Substitutions in a minibinder against a bacterial helicase

The target was a helicase from Pseudomonadota, or possibly one domain of it.

Target sequence: MLKFKFLLWALTKLLQRAIKKNPGCAKFVNGKSLVFQIRTEDGVGRYFTVANGKIKSAAGLTQKPAFTLSFRNAERGFAILSAKDSKDEFLTGLRTGDLKISGDFVEVMWFQGLTEYLQPAKDPAQVFSRRLASCGCRSSRFGRRGAAWRAGC

Starting binder, 65 residues: QEEDYYLKEFIRQAAEQLLERARNGKLSKEEFEEYFERLTDYVIKFGDYDPFKDLMMKLFFFYNQ

Structure prediction before any mutation:
């Protein structure tokens, strides 16, 4: 129980540090506005507020989060959230029922992407490089023009 | 297999919600591409494309439209 509470507090601090130190992470958070929560089935949790390019959190639960991650217990929550391959552990948790998710699942996908910035050298550089290529409005050598998006940039 | 139910339901609803946001113009092209790519990886890791085939095809057509 105490380890899980500490992890959620530490997650807040790690994300704050990642936003400060990593321009890609700061950009990933910029423009997002939501509240989400992470909890156990027995009611222990923390809610997180993302706004103005920053993240903060408080102990407890909130009434209208965009999404909730609910873990079977604190030990499974700790194991899944602290895993080196967070994507695979998220999916395994869902498969076994150790993790249940409610709310806006597009925002859950965003959150999983955010946590990858806390992992050493796995996807952040690749995601950053892909975003630079996609955002290169004037150099548009990437693929044929699609009609659906009609985006200049 | 009841455990697979929750993972399948997560992927299915994520696909539906992504499609809804894309159709409503609530995503940039970069956001859609990122989420569609992540969703595709979830389907691959799930190991069975058939439950999601219709939704993934709709997303693919939207992406190439």
């Amino acid at each position: 129980m105490l380890k899980f509470k500490f992890l959620l507090w530490a997650l807040t601090k790690l994300l704050q540090r990642a936003i400060k130190k990593n321009p890609g992470c700061a950009k990933f958070v910029n423009g997002k506005s939501l509240v989400f929560q992470i909890r156990t089935e027995d009611g222990v949790g923390r809610y997180f507020t993302v706004a103005n390019g920053k993240i903060k959190s408080a102990a407890g639960l909130t009434q209208k989060p965009a999404f909730t991650l609910s873990f079977r217990n604190a030990e499974r929550g700790f194991a899944i959230l602290s895993a080196k391959d967070s994507k695979d552990e998220f999916l395994t948790g869902l498969r076994t029922g150790d993790l249940k998710i409610s709310g806006d699942f597009v925002e859950v996908m965003w959150f999983q992407g955010l946590t990858e910035y806390l992992q050493p050298a796995k996807d952040p550089a690749q995601v950053f490089s892909r975003r630079l290529a996609s955002c290169g409005c004037r150099s548009s050598r990437f693929g044929r023009r699609g009609a659906a998006w009609r985006a200049g940039c | 297999q009841e455990e697979d139910y929750y993972l399948k339901e997560f992927i299915r609803q994520a696909a539906e919600q992504l499609l809804e946001r894309a159709r409503n113009g609530k995503l940039s092209k970069e956001e859609f591409e990122e989420y569609f790519e992540r969703l595709t990886d979830y389907v691959i890791k799930f190991g069975d494309y058939d439950p999601f085939k219709d939704l993934m095809m709709k997303l693919f057509f939207f992406y190439n439209q």

The site was mostly helical, with the target's hydrophobic Leu91, Leu94, Ile101, Phe105, Val108 and Met109 bordered by charged residues such as Lys87, Asp88, Arg95 and Glu116. The binder met it mainly through helices 1 and 2. All structures and effects here were predicted, and none came from measurement. Substituted residues always belong to the binder, and the partners they touch belong to the target.

Step 1. Phe10 to Arg replaced a helix 1 ring that lay against Leu94, Ile101, Phe105 and Val108. Applied to the starting binder, it yielded a far looser predicted binder. No reliable bound arrangement emerged, probably because burying a charge among hydrophobic side chains is costly.

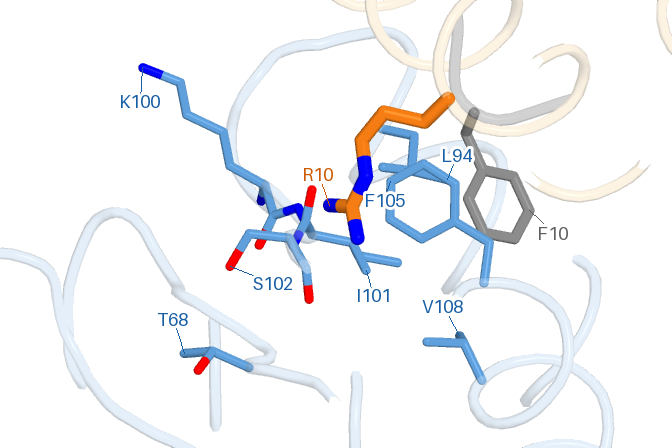
Phe10 to Arg, laid onto the earlier pose near Leu94, Ile101 and Phe105, with the old side chain gray, the new one orange and target residues blue. The close-ups each come from a single predicted structure, whose polar contacts are dashed; the discussion ignores those that don't recur across predictions.

Step 2. Glu3 to Pro altered a loop residue that only grazed Leu94, Arg95 and Thr96. In its presence, predicted binding appeared enhanced, and the variant became the running best. Proline touched the same residues just as lightly, but the binder shifted, bringing its Phe36 and Phe60 against Trp149. Proline may have helped by stiffening the approach to helix 1.

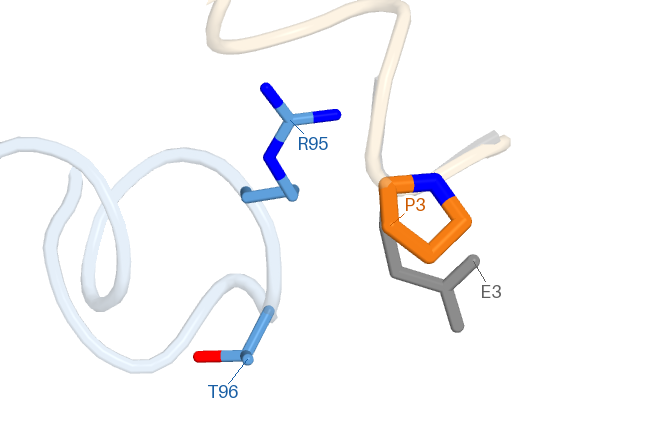
Glu3 to Pro near Arg95 and Thr96, with the old binder laid onto the new pose.

Step 3. Phe10 to Tyr came with Gln13 to Glu. Phe10 occupied its hydrophobic pocket, which now included Phe90, and Gln13 rested on Phe105. For this variant, we expected binding weaker than the running best's. Tyr10 lost Phe90, Glu13 kept Phe105, and the shifted binder lost Ala14's contact with Met109. Either the hydroxyl or the new charge may have suited this nonpolar surface poorly.

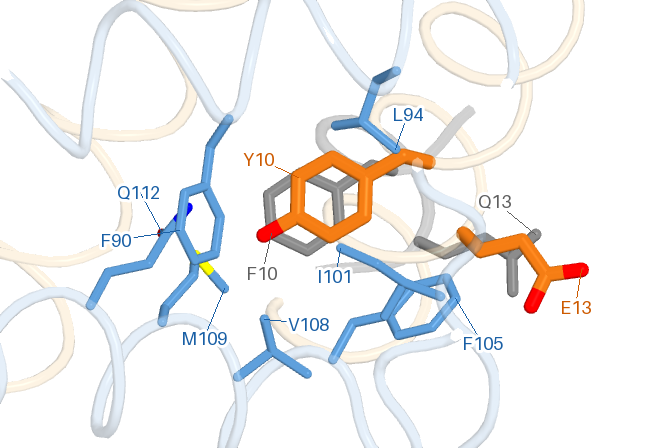
Phe10 to Tyr and Gln13 to Glu, with Phe90, Leu94 and Phe105.

Step 4. Tyr42 to Phe and Lys45 to Leu changed helix 2. Tyr42 touched Lys87, Leu91 and Met109 and hydrogen-bonded to Gln112, while Lys45 touched Lys87 and Leu91 and formed a salt bridge with Asp88. Once both were introduced, the design became a weaker predicted binder. Their packing survived, but both polar links vanished, as did the binder's contacts with Trp149. Any of these losses could have mattered.

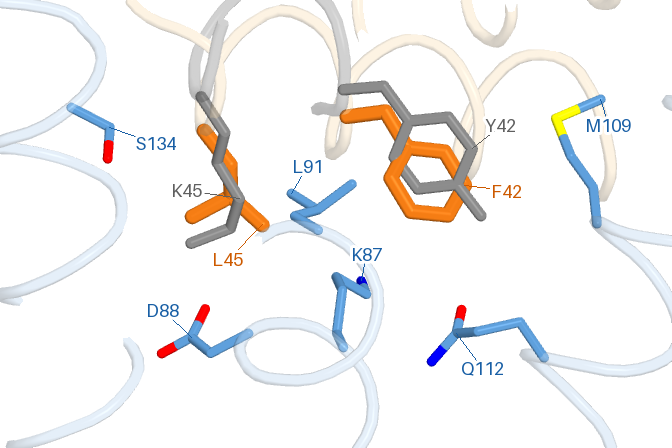
Tyr42 to Phe and Lys45 to Leu, with Asp88, Leu91 and Gln112.

Step 5. Phe10 to Trp enlarged the ring held among Phe90, Leu94, Ile101, Phe105 and Val108. Applied to the running best, it yielded a much looser predicted binder. The complex could not be modelled with confidence, suggesting that the pocket was selective for size as well as hydrophobicity.

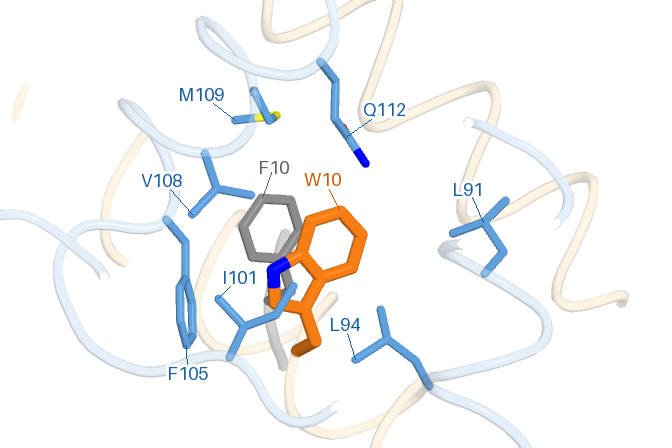
Phe10 to Trp, with Leu94, Ile101, Phe105 and Val108.

Step 6. Leu39 to Glu replaced a helix 2 side chain resting on Met109. In its presence, computed binding appeared greatly diminished. No dependable pose was found. A carboxylate probably could not substitute for hydrophobic packing here, and may also have disturbed the binder's own helices.

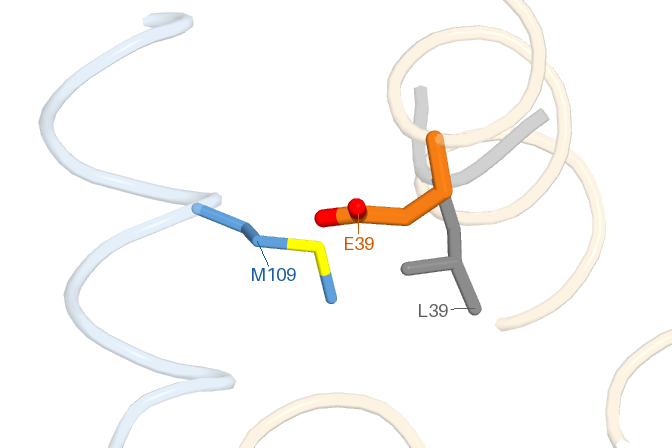
Leu39 to Glu beside Met109, laid onto the earlier pose.

Step 7. Glu31 to Arg was paired with Phe60 to Tyr. Glu31, in helix 2, had no lasting partner, and Phe60, in helix 3, lay against Trp149 and Arg150. For this variant, we expected binding stronger than the running best's, and both substitutions were carried forward. Arg31 reached Phe28, packing against it and hydrogen-bonding to its backbone, while Tyr60 only brushed Gly146 and Arg150. Arginine's reach was a plausible source of the gain, though it was not tested alone.

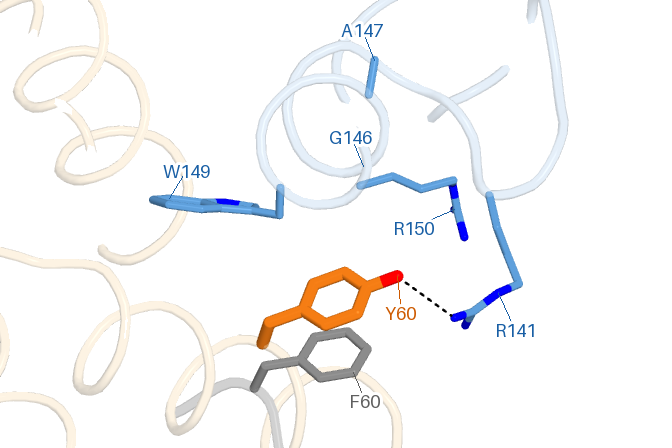
Phe60 to Tyr, with Gly146, Trp149 and Arg150.

Step 8. Phe46 to Leu and Met56 to Asp changed a helix 2 residue that grazed Arg95 and a helix 3 residue that lay on Trp149. Once they were introduced, the design became a weaker predicted binder. Leu46 still grazed Arg95, but Asp56 had no stable partner. Losing methionine's contact with the tryptophan ring may have contributed.

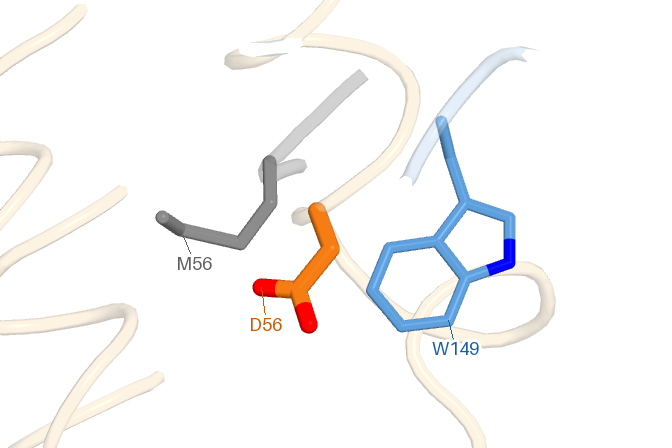
Met56 to Asp, with Trp149.

Step 9. Glu34 to Gln accompanied Tyr63 to Ala. Glu34 lightly touched Phe28 and Gly113, and Tyr63 had no persistent contact. Applied together, they yielded a predicted binder about equivalent to the running best, which was retained. Gln34 still brushed Phe28 and Ala63 stayed free, consistent with both positions being peripheral.

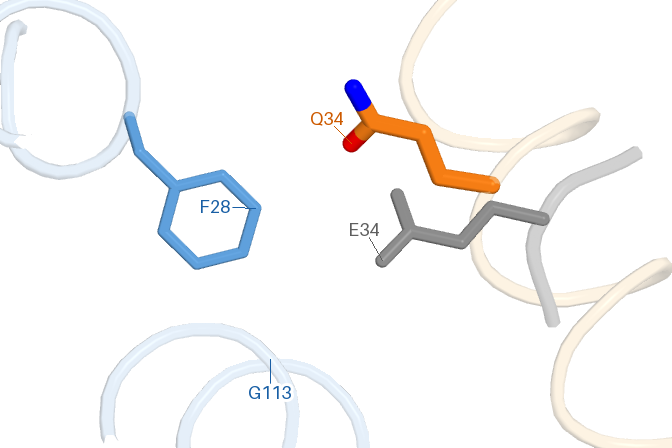
Glu34 to Gln, with Phe28 and Gly113.

Step 10. Tyr6 to Leu came with Tyr63 to Glu. Tyr6, in helix 1, covered Leu94, Gly97 and Lys100, while Tyr63 had no regular partner. In their presence, predicted binding appeared sharply diminished. Leu6 kept only Lys100, and Glu63 made no lasting contact. The loss of the broad aromatic ring was the likelier cause, although an effect of the new charge could not be excluded.

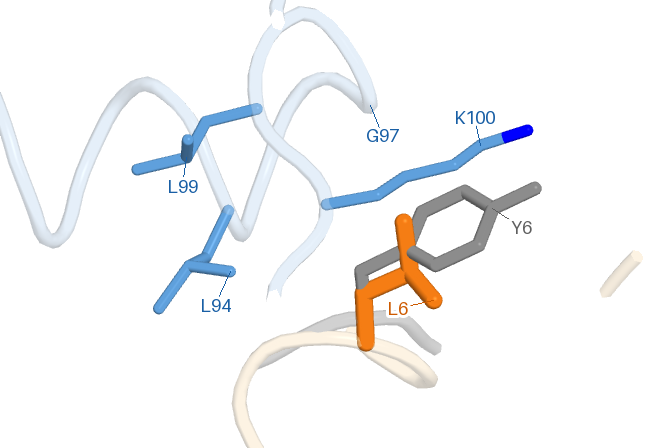
Tyr6 to Leu, with Leu94, Gly97 and Lys100.

Step 11. Arg38 to Asn was combined with Phe46 to Val. Arg38, in helix 2, lay along Met109 and Gln112 and formed a salt bridge with Glu116; Phe46 grazed Arg95. For this variant, we expected binding far weaker than the running best's. Asn38 traded those contacts for a hydrogen bond to Lys87, and Val46 still grazed Arg95. Asparagine was probably too short to cover the same surface, though valine, a poor helix former, may have shared the blame.

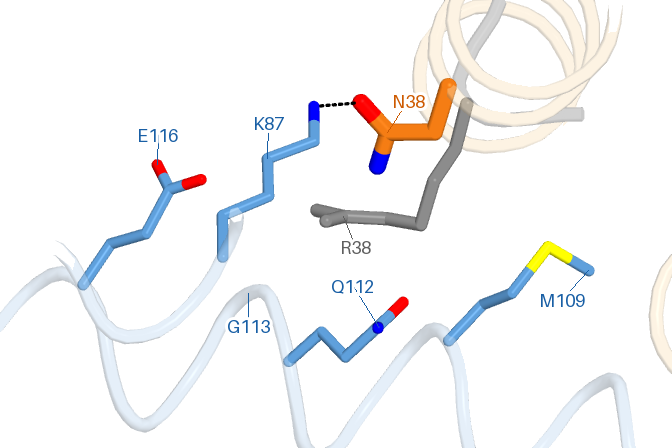
Arg38 to Asn, with Lys87, Met109, Gln112 and Glu116.

Step 12. Phe10 to Tyr was paired with Phe46 to Ser. Phe10 touched Leu94, Ile101, Phe105 and Val108, and Phe46 brushed Arg95. Once these were introduced, the design became a weaker predicted binder. The pose moved, yet both positions kept their partners and Tyr10 added a hydrogen bond to Gln112, so the contacts did not explain the decline.

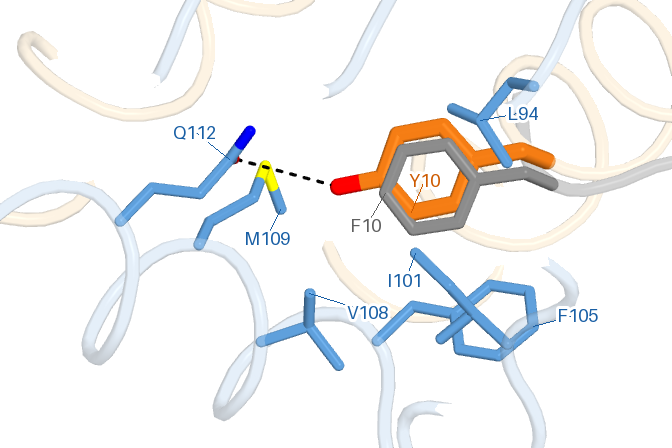
Phe10 to Tyr, with Leu94, Phe105 and Gln112.

Step 13. Phe36 to Leu and Arg38 to Tyr changed helix 2, where Phe36 skimmed Trp149 and Arg38 engaged Met109, Gln112 and Glu116. Applied together, they yielded a predicted binder comparable to the running best and were not kept. Leu36 lost Trp149, while Tyr38, in a shifted pose, covered Met109, Gln112 and Gly113. Packing apparently could make up for the missing salt bridge.

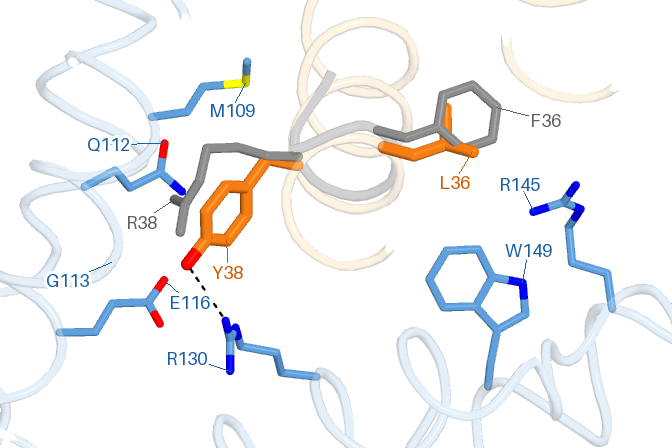
Arg38 to Tyr and Phe36 to Leu, with Met109, Gln112, Glu116 and Trp149.

Step 14. Ile44 to Arg came with Lys45 to Phe. Ile44 had no consistent partner, and Lys45 bridged to Asp88 and touched Leu91. In their presence, predicted binding appeared enhanced, and the variant became the running best. Arg44 remained free, while Phe45 gave up the salt bridge and kept Leu91. The binder shifted, bringing its Leu7 onto Leu91 and its Glu34 onto Phe28. The ring may have covered Leu91 better, but hydrophobicity alone was no guarantee, since the pair containing Leu45 had fared worse.

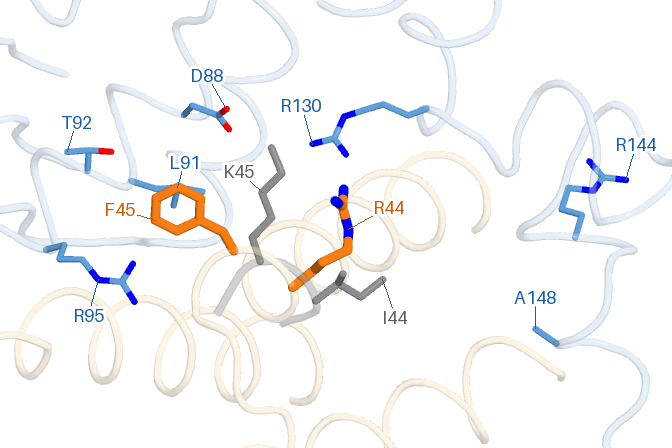
Lys45 to Phe and Ile44 to Arg, with Asp88, Leu91 and Arg95.

Step 15. Ala14 to Lys and Glu34 to Arg replaced a helix 1 residue against Met109 and a helix 2 residue against Phe28. For this variant, we expected binding much weaker than the running best's. No credible complex emerged. A long, charged lysine probably could not fit where alanine had, though Arg34 may also have contributed.

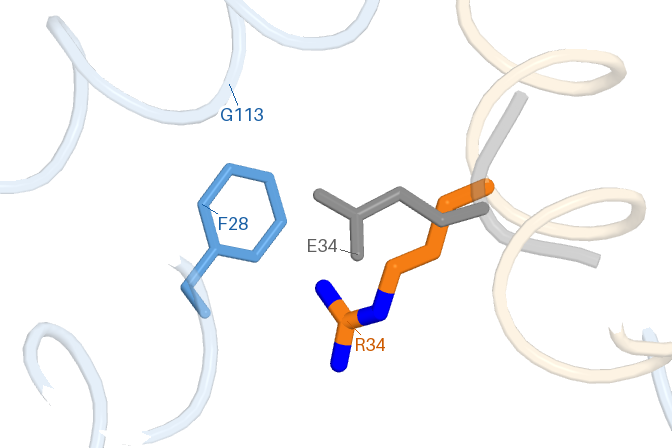
Glu34 to Arg near Phe28 and Gly113, laid onto the earlier pose.

Step 16. Ala14 to Pro accompanied Arg38 to His. Both original residues touched Met109, and Arg38 also bonded to Gln112 and Glu116. Once these were introduced, the design became a far weaker predicted binder. Its placement on the target was uncertain. Proline likely disrupted helix 1, and histidine lacked arginine's reach, but their effects could not be separated.

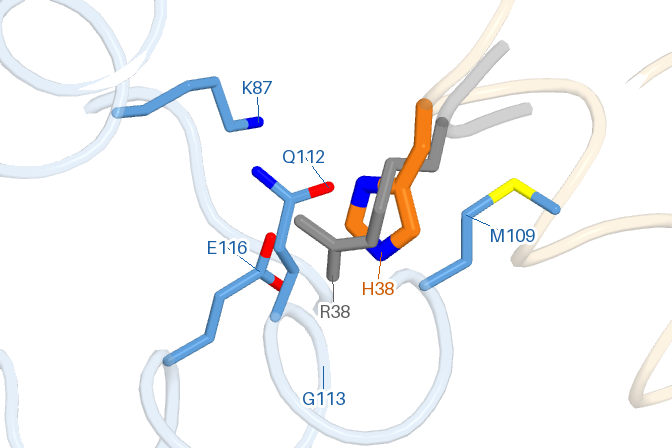
Arg38 to His, with Met109, Gln112 and Glu116.

Step 17. Glu37 to Arg and Met57 to Asp changed residues in helices 2 and 3 that had no lasting partners. Applied together, they yielded a predicted binder roughly equivalent to the running best, which stayed in place. The pose shifted, but Arg37 remained free and Asp57 only skimmed Trp149, suggesting that charge mattered little this far from the main interface.

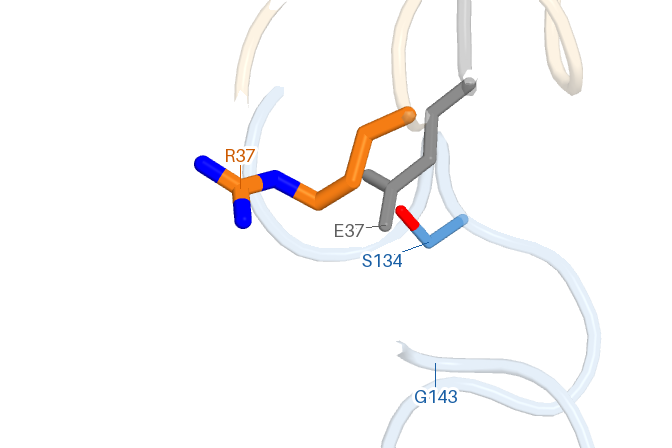
Glu37 to Arg, with Ser134 and Gly143.

Step 18. Gln13 to Ser was paired with Arg38 to Trp. Gln13 rested on Phe105, and Arg38 engaged Met109, Gln112 and Glu116. In their presence, computed binding appeared greatly diminished. Ser13 kept Phe105, while Trp38 touched Lys87, Gln112, Gly113 and Glu116 but lost Met109 and both polar links. The bulky ring may have pushed the binder out of position, though serine could also have weakened helix 1.

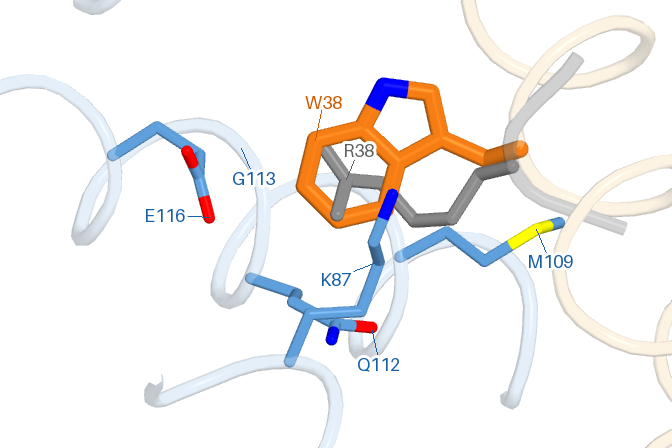
Arg38 to Trp, with Lys87, Met109, Gln112 and Glu116.

The best design overall came from step 14 and carried Glu3 to Pro, Glu31 to Arg, Ile44 to Arg, Lys45 to Phe and Phe60 to Tyr. It was predicted to bind far better than the starting design, with a confidently modelled interface.

Final sequence: QEPDYYLKEFIRQAAEQLLERARNGKLSKERFEEYFERLTDYVRFFGDYDPFKDLMMKLYFFYNQ

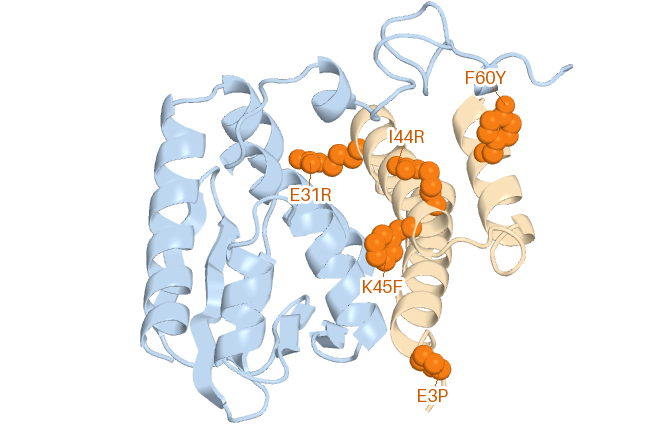
The final complex, with the target pale blue, the binder pale orange and side chains that differ from the start as orange spheres.

The predictions favored a hydrophobic center, with the binder's Phe10 in the pocket around the target's Leu94 and Phe105, and its small Ala14 and nonpolar Leu39 against the target's Met109. The binder's Tyr6, Tyr42 and Phe45 added aromatic cover nearby. Position 38 seemed to need a side chain that reached both Met109 and Gln112 of the target, as arginine and tyrosine did. At the rim, the binder's Asp4, Arg21 and Asp41 paired with opposite charges, and its Arg31 bonded to the target's backbone. Proline was favored at loop position 3.

The clearest things to avoid were arginine or tryptophan at binder position 10 and glutamate at 39. Evidence from paired substitutions also argued against tyrosine at 10, leucine at 6, lysine or proline at 14, aspartate at 56, and replacing Phe46.